Designing an antibody Fv against a Ferrovibrio KTSC domain-containing protein

The site on this KTSC domain-containing protein from Ferrovibrio posed a mixed chemical problem. A binder had to find hydrogen-bond partners for a loop of serines and asparagine, accommodate lysine, histidine and arginine along and just beyond a helix, and cover aromatic side chains nearby. Nothing was assayed: all structures and effects on binding were a model's predictions.

Target sequence: MALTKLVMNPVKSSNLSAVGYDPESKTMRVEFNGGARHDYSGITPEQFTDFMSAESKGKHFHKNFRSRSSKPVRDTD

Starting Fv: VH: QVQLVESGGGSVQPGRSLRLSCEASGFTFSDYYMHWVRQPPGKGLEWVSSINLGGDGTAYADSVKGRFTISRDNARNSLYLQMNSLRLEDTAFYYCAKEDDEDPDDFDYSLYWGQGTLVTVSS VL: QSVLTQPPSASGTPGQRVTISCSGSSSNTEIGAVYWYQQLPGTAPKLLIYRNNKRPSGVPDRFSGSRSGTSASLAISGLRSEDEADYYCAAGASPGSMEIVFGTGTKVTVL

Backbone model:
């Protein structure tokens, strides 16, 4: 599956614009305000479900994902 | 009122070690990312290292990787910077910095700064 | 490390408007929101502007920030002698990053 086609779901946040998840590769894609996208690997479906259920997605991201390594997404990725 | 008090600075010869401490009060220390930022006398600001809430996520400037270690003790409200193999270019004021909560519903990169502690590395 | 470039100095007379630019590399479109810090002589930096254009409580409205693409600007209108300081922009090296990139710094002089 091509990660460049990953479905991105809008979120309400001062920092985050959208989040997508591919359970096969365990890749979470985060789009930040301004349009930049980063991929976070090793994200379990439970971690993604907890994230999408959070009252504040920005605070949840800050606590659980921000300190992890990520890869910038290019237009061809 | 938020306070950050750095200590442990001093004069050392190249190759030696120092450990900086930052004692925090006036906020829930374990809820915040913490940073070390340095400033050589008369020069600009340079990020050194960062640590997440729990202390298991860290990041370092390339210039200090392998020599400096950031850590925290949330029970003691303390942030540390272990500086090994010190070099002349490490001479600077070292600031402890707390990420601030300018947005109560999200996260923010804004910093609240201590007053700094001077590290001088010289022969 | 990424660099945010500022002019080394800027000056004005009391009452004038001074602007300070903060430019990222044209090849790096990923820097996060821009923050500005004021450093008065002999003191630690203090937050002046957060997330491009917002003022924290206690910062006078004569300080304003703006952002366009990878470039940002701080404006000081109604310049006062107490505004004489060093000013630094800052941003995350990428959005969400723990790494912070500081600008090269601008010394503002009030003539």
């Amino acid at each position: 599956m091509a990660l460049t086609k990953l479905v991105m779901n809008p979120v309400k946040s001062s920092n985050l614009s959208a989040v997508g998840y591919d359970p096969e590769s365990k890749t979470m894609r985060v789009e930040f305000n301004g349009g930049a996208r980063h991929d976070y690997s090793g994200i379990t479906p439970e971690q993604f479900t907890d994230f999408m259920s959070a009252e504040s997605k920005g605070k949840h991201f800050h606590k659980n994902f921000r300190s992890r390594s990520s890869k910038p997404v290019r237009d061809t990725d | 009122q938020v306070q950050l008090v750095e200590s442990g600075g001093g004069s050392v010869q190249p190759g030696r070690s120092l450990r900086l401490s930052c004692e925090a009060s006036g906020f829930t220390f374990s809820d915040y990312y913490m940073h070390w930022v340095r400033q050589p006398p008369g020069k600009g600001l340079e990020w050194v290292s960062s640590i997440n809430l729990g202390g298991d996520g860290t990041a370092y400037a390339d210039s200090v990787k392998g020599r400096f270690t950031i850590s925290r003790d949330n029970a003691r409200n303390s942030l540390y910077l272990q500086m090994n193999s010190l070099r002349l270019e490490d001479t600077a004021f070292y600031y402890c910095a707390k990420e601030d909560d300018e947005d109560p519903d999200d996260f923010d990169y804004s910093l609240y700064w201590g007053q700094g502690t001077l590290v001088t590395v010289s022969s | 490390q990424s660099v945010l470039t500022q002019p080394p100095s800027a000056s004005g007379t009391p009452g004038q408007r001074v602007t300070i630019s903060c430019s990222g590399s044209s090849s790096n479109t990923e820097i996060g929101a821009v923050y500005w810090y004021q450093q008065l002589p002999g003191t630690a930096p203090k937050l002046l502007i957060y997330r491009n254009n917002k003022r924290p409580s206690g910062v006078p409205d004569r300080f304003s920030g703006s952002r366009s693409g990878t470039s940002a600007s701080l404006a000081i209108s109604g310049l006062r002698s107490e505004d004489e300081a060093d000013y630094y922009c800052a941003a995350g090296a990428s959005p969400g990053s723990m790494e912070i990139v500081f600008g090269t710094g601008t010394k503002v002089t009030v003539l």

Binder residues carry H: or L: for the heavy or light chain, numbered sequentially along each, and target residues have no prefix. Each design was compared with its parent, the best design up to that point.

The first design, H:Glu99→Trp/H:Pro104→Tyr, changed two CDR-H3 residues. The glutamate had hydrogen-bonded to His62 and formed a salt bridge with Arg66, while the proline backbone had bonded to Lys59. Computed binding went down sharply. The complex could not be modelled reliably, so no new contacts could be read and neither substitution could be singled out.

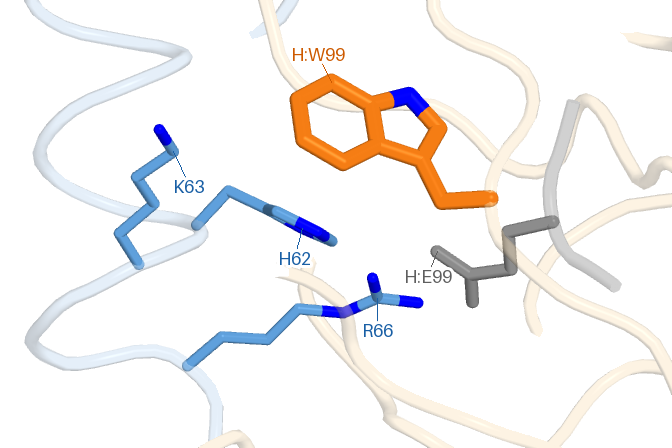
H:Glu99→Trp is shown with the old side chain in gray, the new one in orange, and target residues His62, Lys63 and Arg66 in blue. The close-ups each come from a single predicted structure, whose polar contacts are dashed; the text counts only contacts that most of the models share.

L:Arg51→Gln replaced a CDR-L2 arginine that only grazed Ser14 and Asn15. The modelled interaction was essentially unchanged, and the parent stayed. Glutamine brushed the same pair, suggesting that the charge mattered little here.

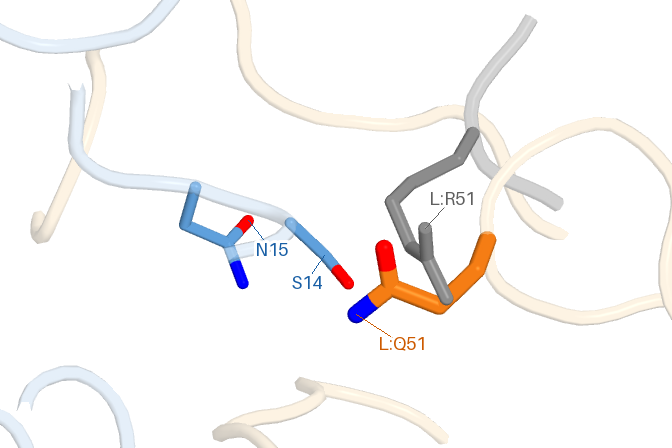
L:Arg51→Gln is shown beside Ser14 and Asn15.

L:Gly96→Ala added a methyl group in CDR-L3, where the glycine backbone had hydrogen-bonded to Arg66. The modelled interaction got stronger, and this design became the parent. Alanine kept that bond and also rested against Phe32 and Phe61. It probably covered aromatic surface that glycine had left open, and it may have steadied the loop.

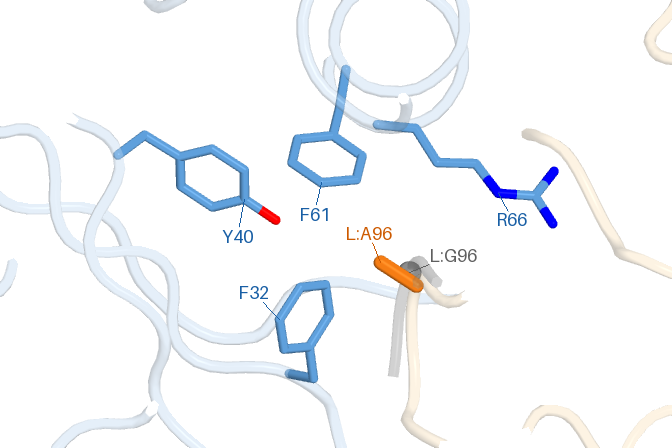
L:Gly96→Ala is shown with Phe32, Tyr40, Phe61 and Arg66.

H:Tyr109→Glu put an acid in place of a CDR-H3 ring that had leaned on Arg66. Computed binding went up, and the substitution was carried forward. The glutamate touched His62 and formed a salt bridge with Arg66, which H:Glu99 gave up. Elsewhere, H:Asp101 paired with Lys59, and L:Ala96 exchanged its contact with Phe61 for one with His38. Better charge pairing along this basic stretch was the likely cause.

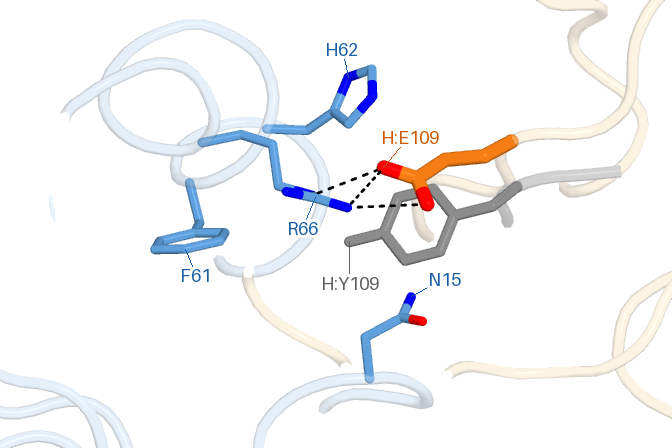
H:Tyr109→Glu is shown with Asn15, Phe61, His62 and Arg66.

H:Asp101→Thr/L:Glu30→Leu removed two acids, the first paired with Lys59 and the second, in CDR-L1, lying against Ala36. The modelled interaction got weaker. Neither new residue held a contact, and L:Ala96 lost its hold on Phe32 and Arg66, although H:Asp100 took over the bridge to Lys59. The disturbance of CDR-L3 may have contributed, but the two substitutions could not be judged separately.

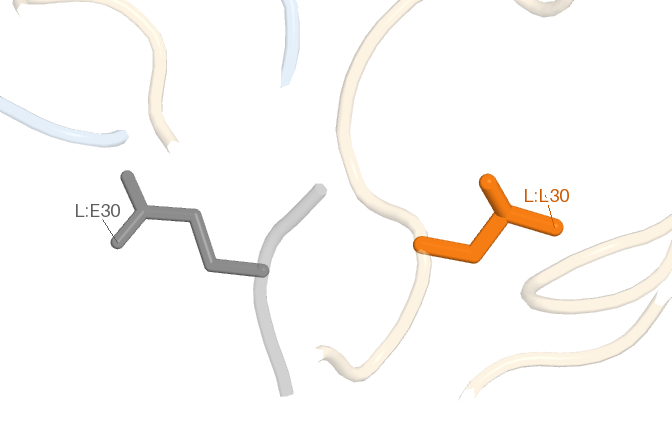
L:Glu30→Leu is shown with the old binder laid onto the new pose and no target residue close enough to draw.

L:Ala96→Pro altered the residue that now touched Phe32 and His38 and bonded through its backbone to Arg66. Computed binding held level, so alanine was retained. Proline made all three contacts, and its compact ring apparently served as well as the methyl group.

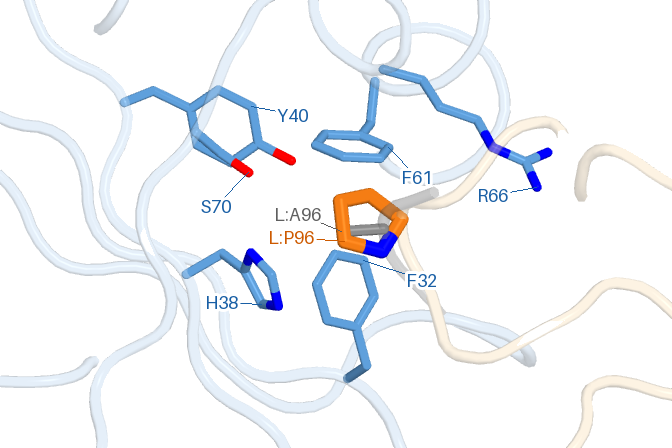
L:Ala96→Pro is shown among Phe32, His38, Tyr40, Phe61, Arg66 and Ser70.

H:Gly54→Asp/L:Ala33→Asn changed positions in CDR-H2 and CDR-L1 that had no lasting contact with the target. The modelled interaction got stronger, and both substitutions entered the parent. L:Asn33 hydrogen-bonded to Asn15, while H:Asp54 remained out of contact, and H:Asp103 traded a backbone bond to Lys59 for a bond to Ser14. Fuller bonding to the polar loop was a plausible reason, though neither substitution was tested alone.

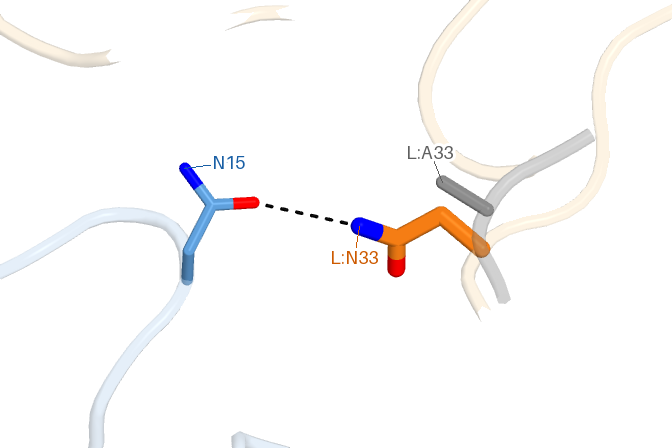
L:Ala33→Asn is shown next to Asn15.

H:Tyr32→Asp replaced a CDR-H1 tyrosine that did not engage the target. Computed binding stayed about the same, and the substitution was not kept. The aspartate found no partner either, suggesting that extra negative charge was of little use at this spot.

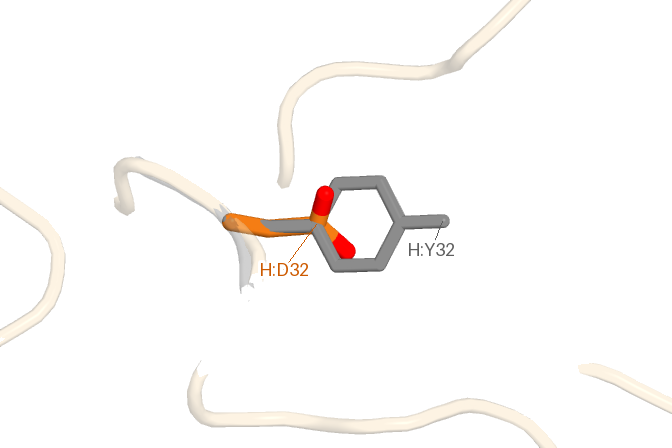
H:Tyr32→Asp is shown with no target residue near enough to draw.

H:Tyr32→Asp/H:Glu102→Leu repeated that substitution and added one at a similarly unengaged CDR-H3 position. The modelled interaction was comparable to that of the parent, which was retained. Neither new side chain settled on the target, and nearby hydrogen bonds were rearranged with no evident net effect.

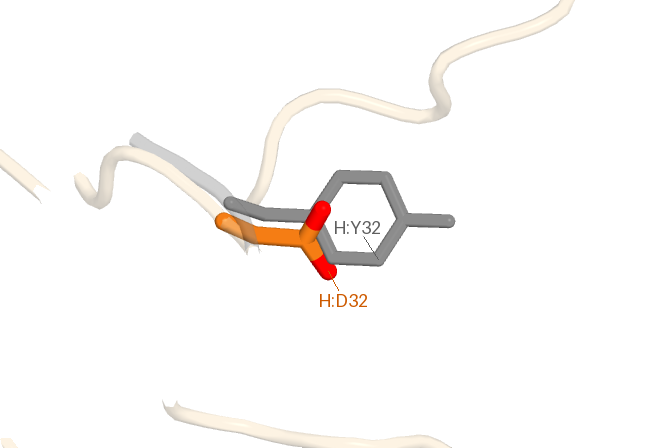
H:Tyr32→Asp is shown from the paired design, with no target residue in drawing range.

H:Asp100→Asn neutralized a CDR-H3 acid that lacked a stable target partner in the parent. Computed binding hardly moved, and the aspartate stayed. Asparagine also remained unpaired, and the loss of the bond between H:Asp103 and Ser14 carried no apparent cost.

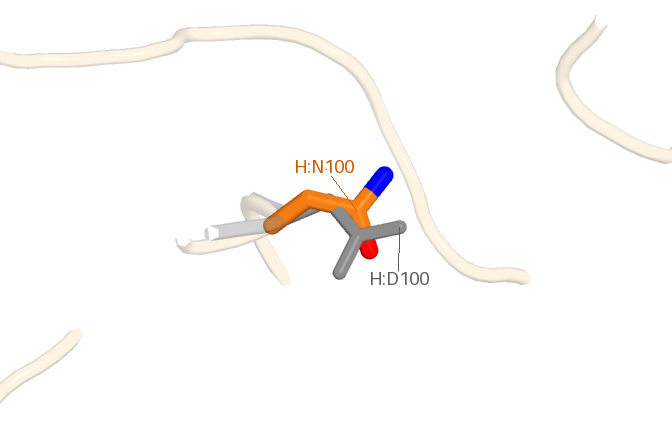
H:Asp100→Asn is shown without target residues, none being close enough.

H:Leu53→Ile moved the branch point of a CDR-H2 side chain that just reached Lys63. The modelled interaction was much as before, so leucine was kept. Isoleucine lay more fully against Lys63, but this contact seemed to add little.

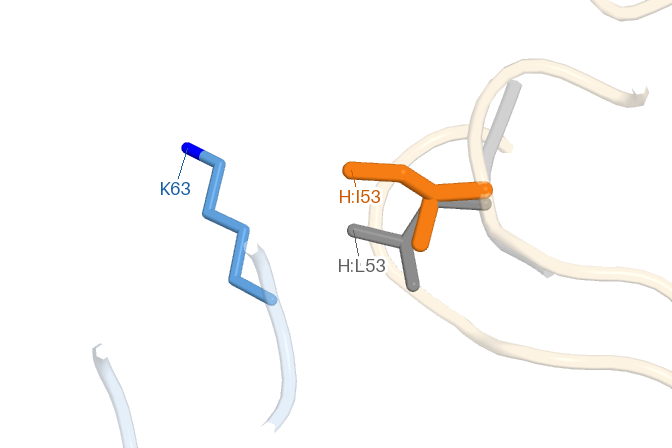
H:Leu53→Ile is shown beside Lys63.

H:Glu99→Pro/L:Pro95→Ser replaced the glutamate bonded to His62 and a CDR-L3 proline covering Phe32 and Ala36. Computed binding went down by a large margin. H:Pro99 made no sustained contact, while L:Ser95 kept Phe32, lost Ala36 and gained a backbone bond to Arg66. The missing His62 bond, a constrained CDR-H3 backbone and reduced nonpolar cover could each have contributed.

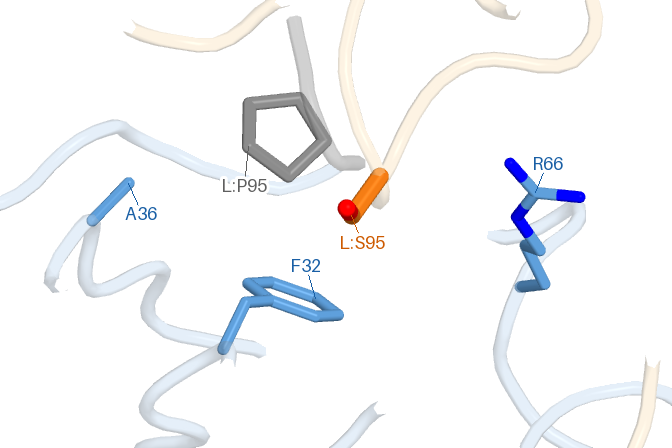
L:Pro95→Ser is shown with Phe32, Ala36 and Arg66.

H:Asp106→Tyr changed a CDR-H3 residue that hydrogen-bonded to Ser13, Asn15 and the Ser14 backbone and sat against Ser14 and Gly58. The modelled interaction got weaker. Tyrosine touched Ser14 and Asn15 but bonded only to Asn15, and H:Asp105 lost its backbone bond to Ser56. A bulky ring with one hydroxyl probably could not replace a small carboxylate accepting several bonds at once.

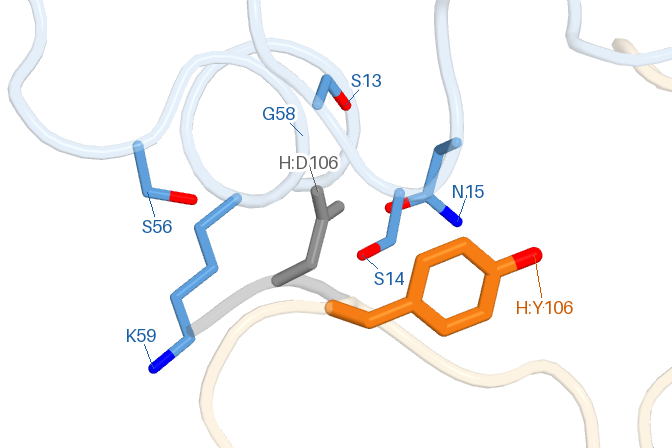
H:Asp106→Tyr is shown with Ser13, Ser14, Asn15, Ser56, Gly58 and Lys59.

H:Asp106→Pro exchanged the same aspartate, with its bonds to the polar loop, for a small ring. Computed binding went down. Proline held no target contact, L:Asn33 lost Asn15, and the backbones of L:Ala96 and L:Ser97 released Arg66. Together with the tyrosine result, this suggested that the aspartate's hydrogen bonds helped to seat the wider interface.

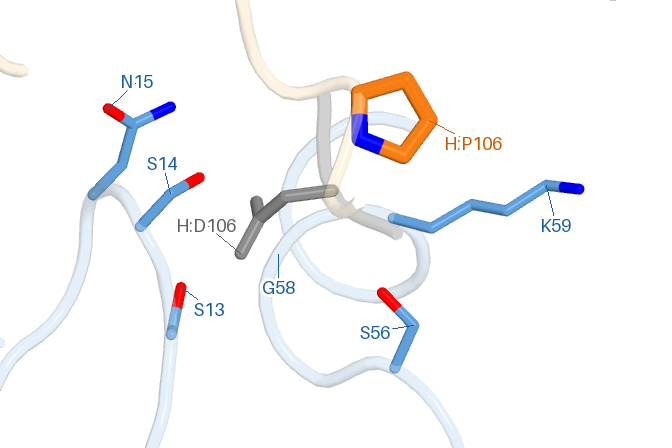
H:Asp106→Pro is shown near Ser13, Ser14, Asn15, Ser56, Gly58 and Lys59.

L:Ala96→Ile enlarged the side chain touching Phe32 and His38, on the residue whose backbone bonded to Arg66. The result was a weaker modelled interaction. Isoleucine still met both rings, but the Arg66 bond passed to L:Pro95, and H:Phe107 came away from Phe61. The branched side chain probably needed more room than alanine or proline had.

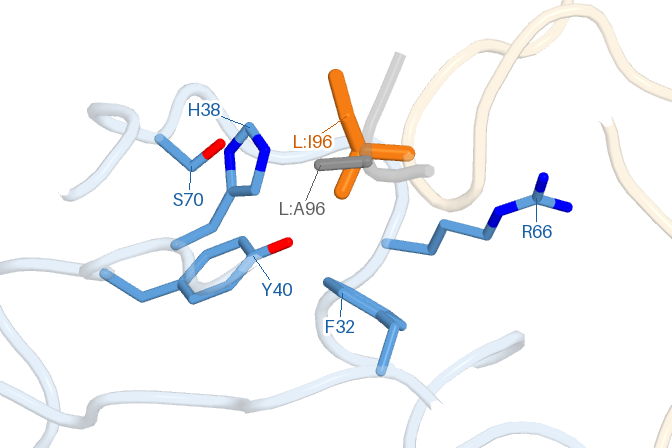
L:Ala96→Ile is shown with Phe32, His38, Tyr40, Arg66 and Ser70.

L:Ala96→Glu placed a charge where alanine had met Phe32, His38 and Arg66. The modelled interaction got far weaker. Glutamate touched both rings and even hydrogen-bonded to His38, but its backbone also lost Arg66. Partly burying a carboxylate beside Phe32 may have added a cost beyond that of size.

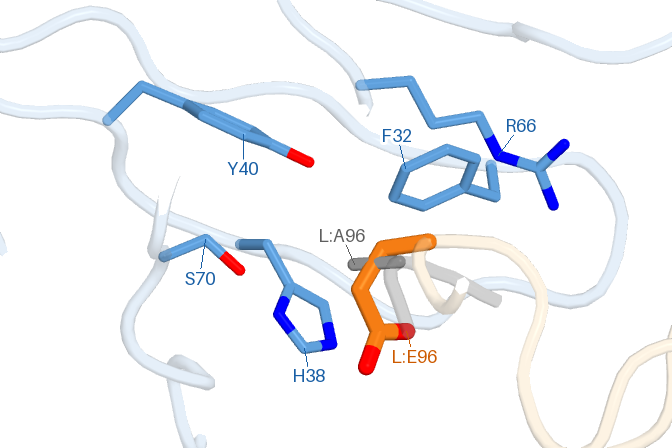
L:Ala96→Glu is shown among Phe32, His38, Tyr40, Arg66 and Ser70.

H:Tyr33→Phe/H:Glu99→Met removed two polar groups. The CDR-H1 tyrosine had bonded to the backbones of His62 and Ser67 and lain against both residues and Arg66, while the glutamate had bonded to His62. Computed binding went down. Both replacements touched His62, and phenylalanine also touched Ser67, but their hydrogen bonds were gone. Nonpolar contact seemed insufficient here, although each substitution's share was unknown.

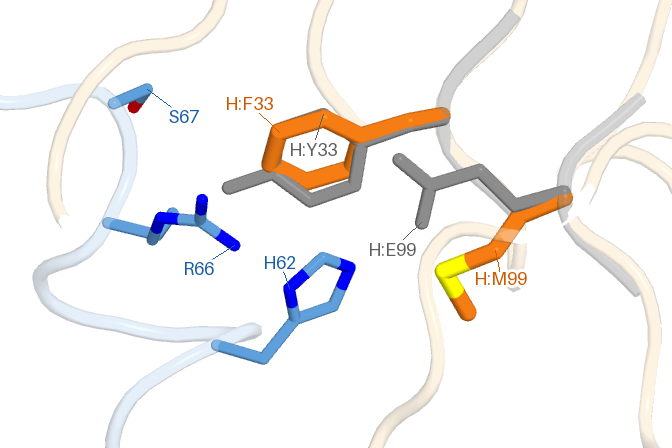
H:Tyr33→Phe/H:Glu99→Met is shown with His62, Arg66 and Ser67.

The best design overall carried H:Gly54→Asp/H:Tyr109→Glu/L:Ala33→Asn/L:Gly96→Ala. Its modelled interaction was far stronger than that of the starting Fv, and its interface was predicted with confidence.

Final Fv: VH: QVQLVESGGGSVQPGRSLRLSCEASGFTFSDYYMHWVRQPPGKGLEWVSSINLDGDGTAYADSVKGRFTISRDNARNSLYLQMNSLRLEDTAFYYCAKEDDEDPDDFDESLYWGQGTLVTVSS VL: QSVLTQPPSASGTPGQRVTISCSGSSSNTEIGNVYWYQQLPGTAPKLLIYRNNKRPSGVPDRFSGSRSGTSASLAISGLRSEDEADYYCAAGASPASMEIVFGTGTKVTVL

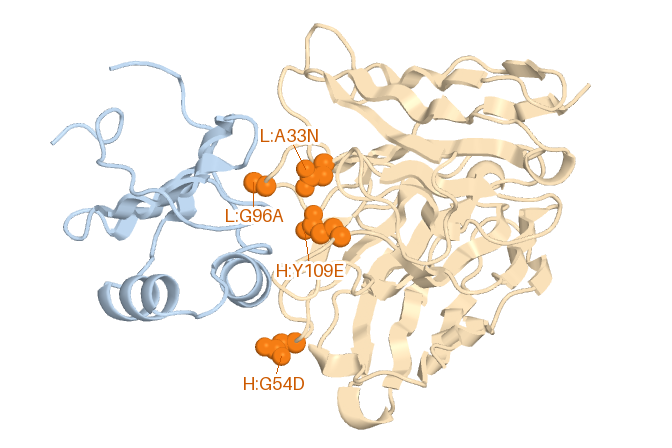
The whole final complex is shown with the target in pale blue, the binder in pale orange, and the side chains that differ from the start as orange spheres.

The predictions favored a binder that matched each part of the site with its own chemistry. At the Ser13 to Asn15 loop, they favored aspartate at H:106, with asparagine at L:33 as a probable helper that was only tested alongside H:Asp54. Around His62 and Arg66, they favored glutamate at H:109 and designs retaining the hydrogen bonds of H:Tyr33 and H:Glu99, although those two were changed only in paired substitutions. H:Phe107, never varied, spanned these regions by touching Asn15, Gly58, Phe61 and His62. Against Phe32 and His38, the preferred residue at L:96 was compact and nonpolar, either alanine or proline, with its backbone still bonded to Arg66.

The predictions argued against larger or acidic side chains at L:96, against giving up the carboxylate at H:106, and against trading the hydrogen bonds around His62 for nonpolar contact. The substitutions tried at H:32, H:53, H:100, H:102 and L:51, on or beyond the edge of the interface, left computed binding about where it was.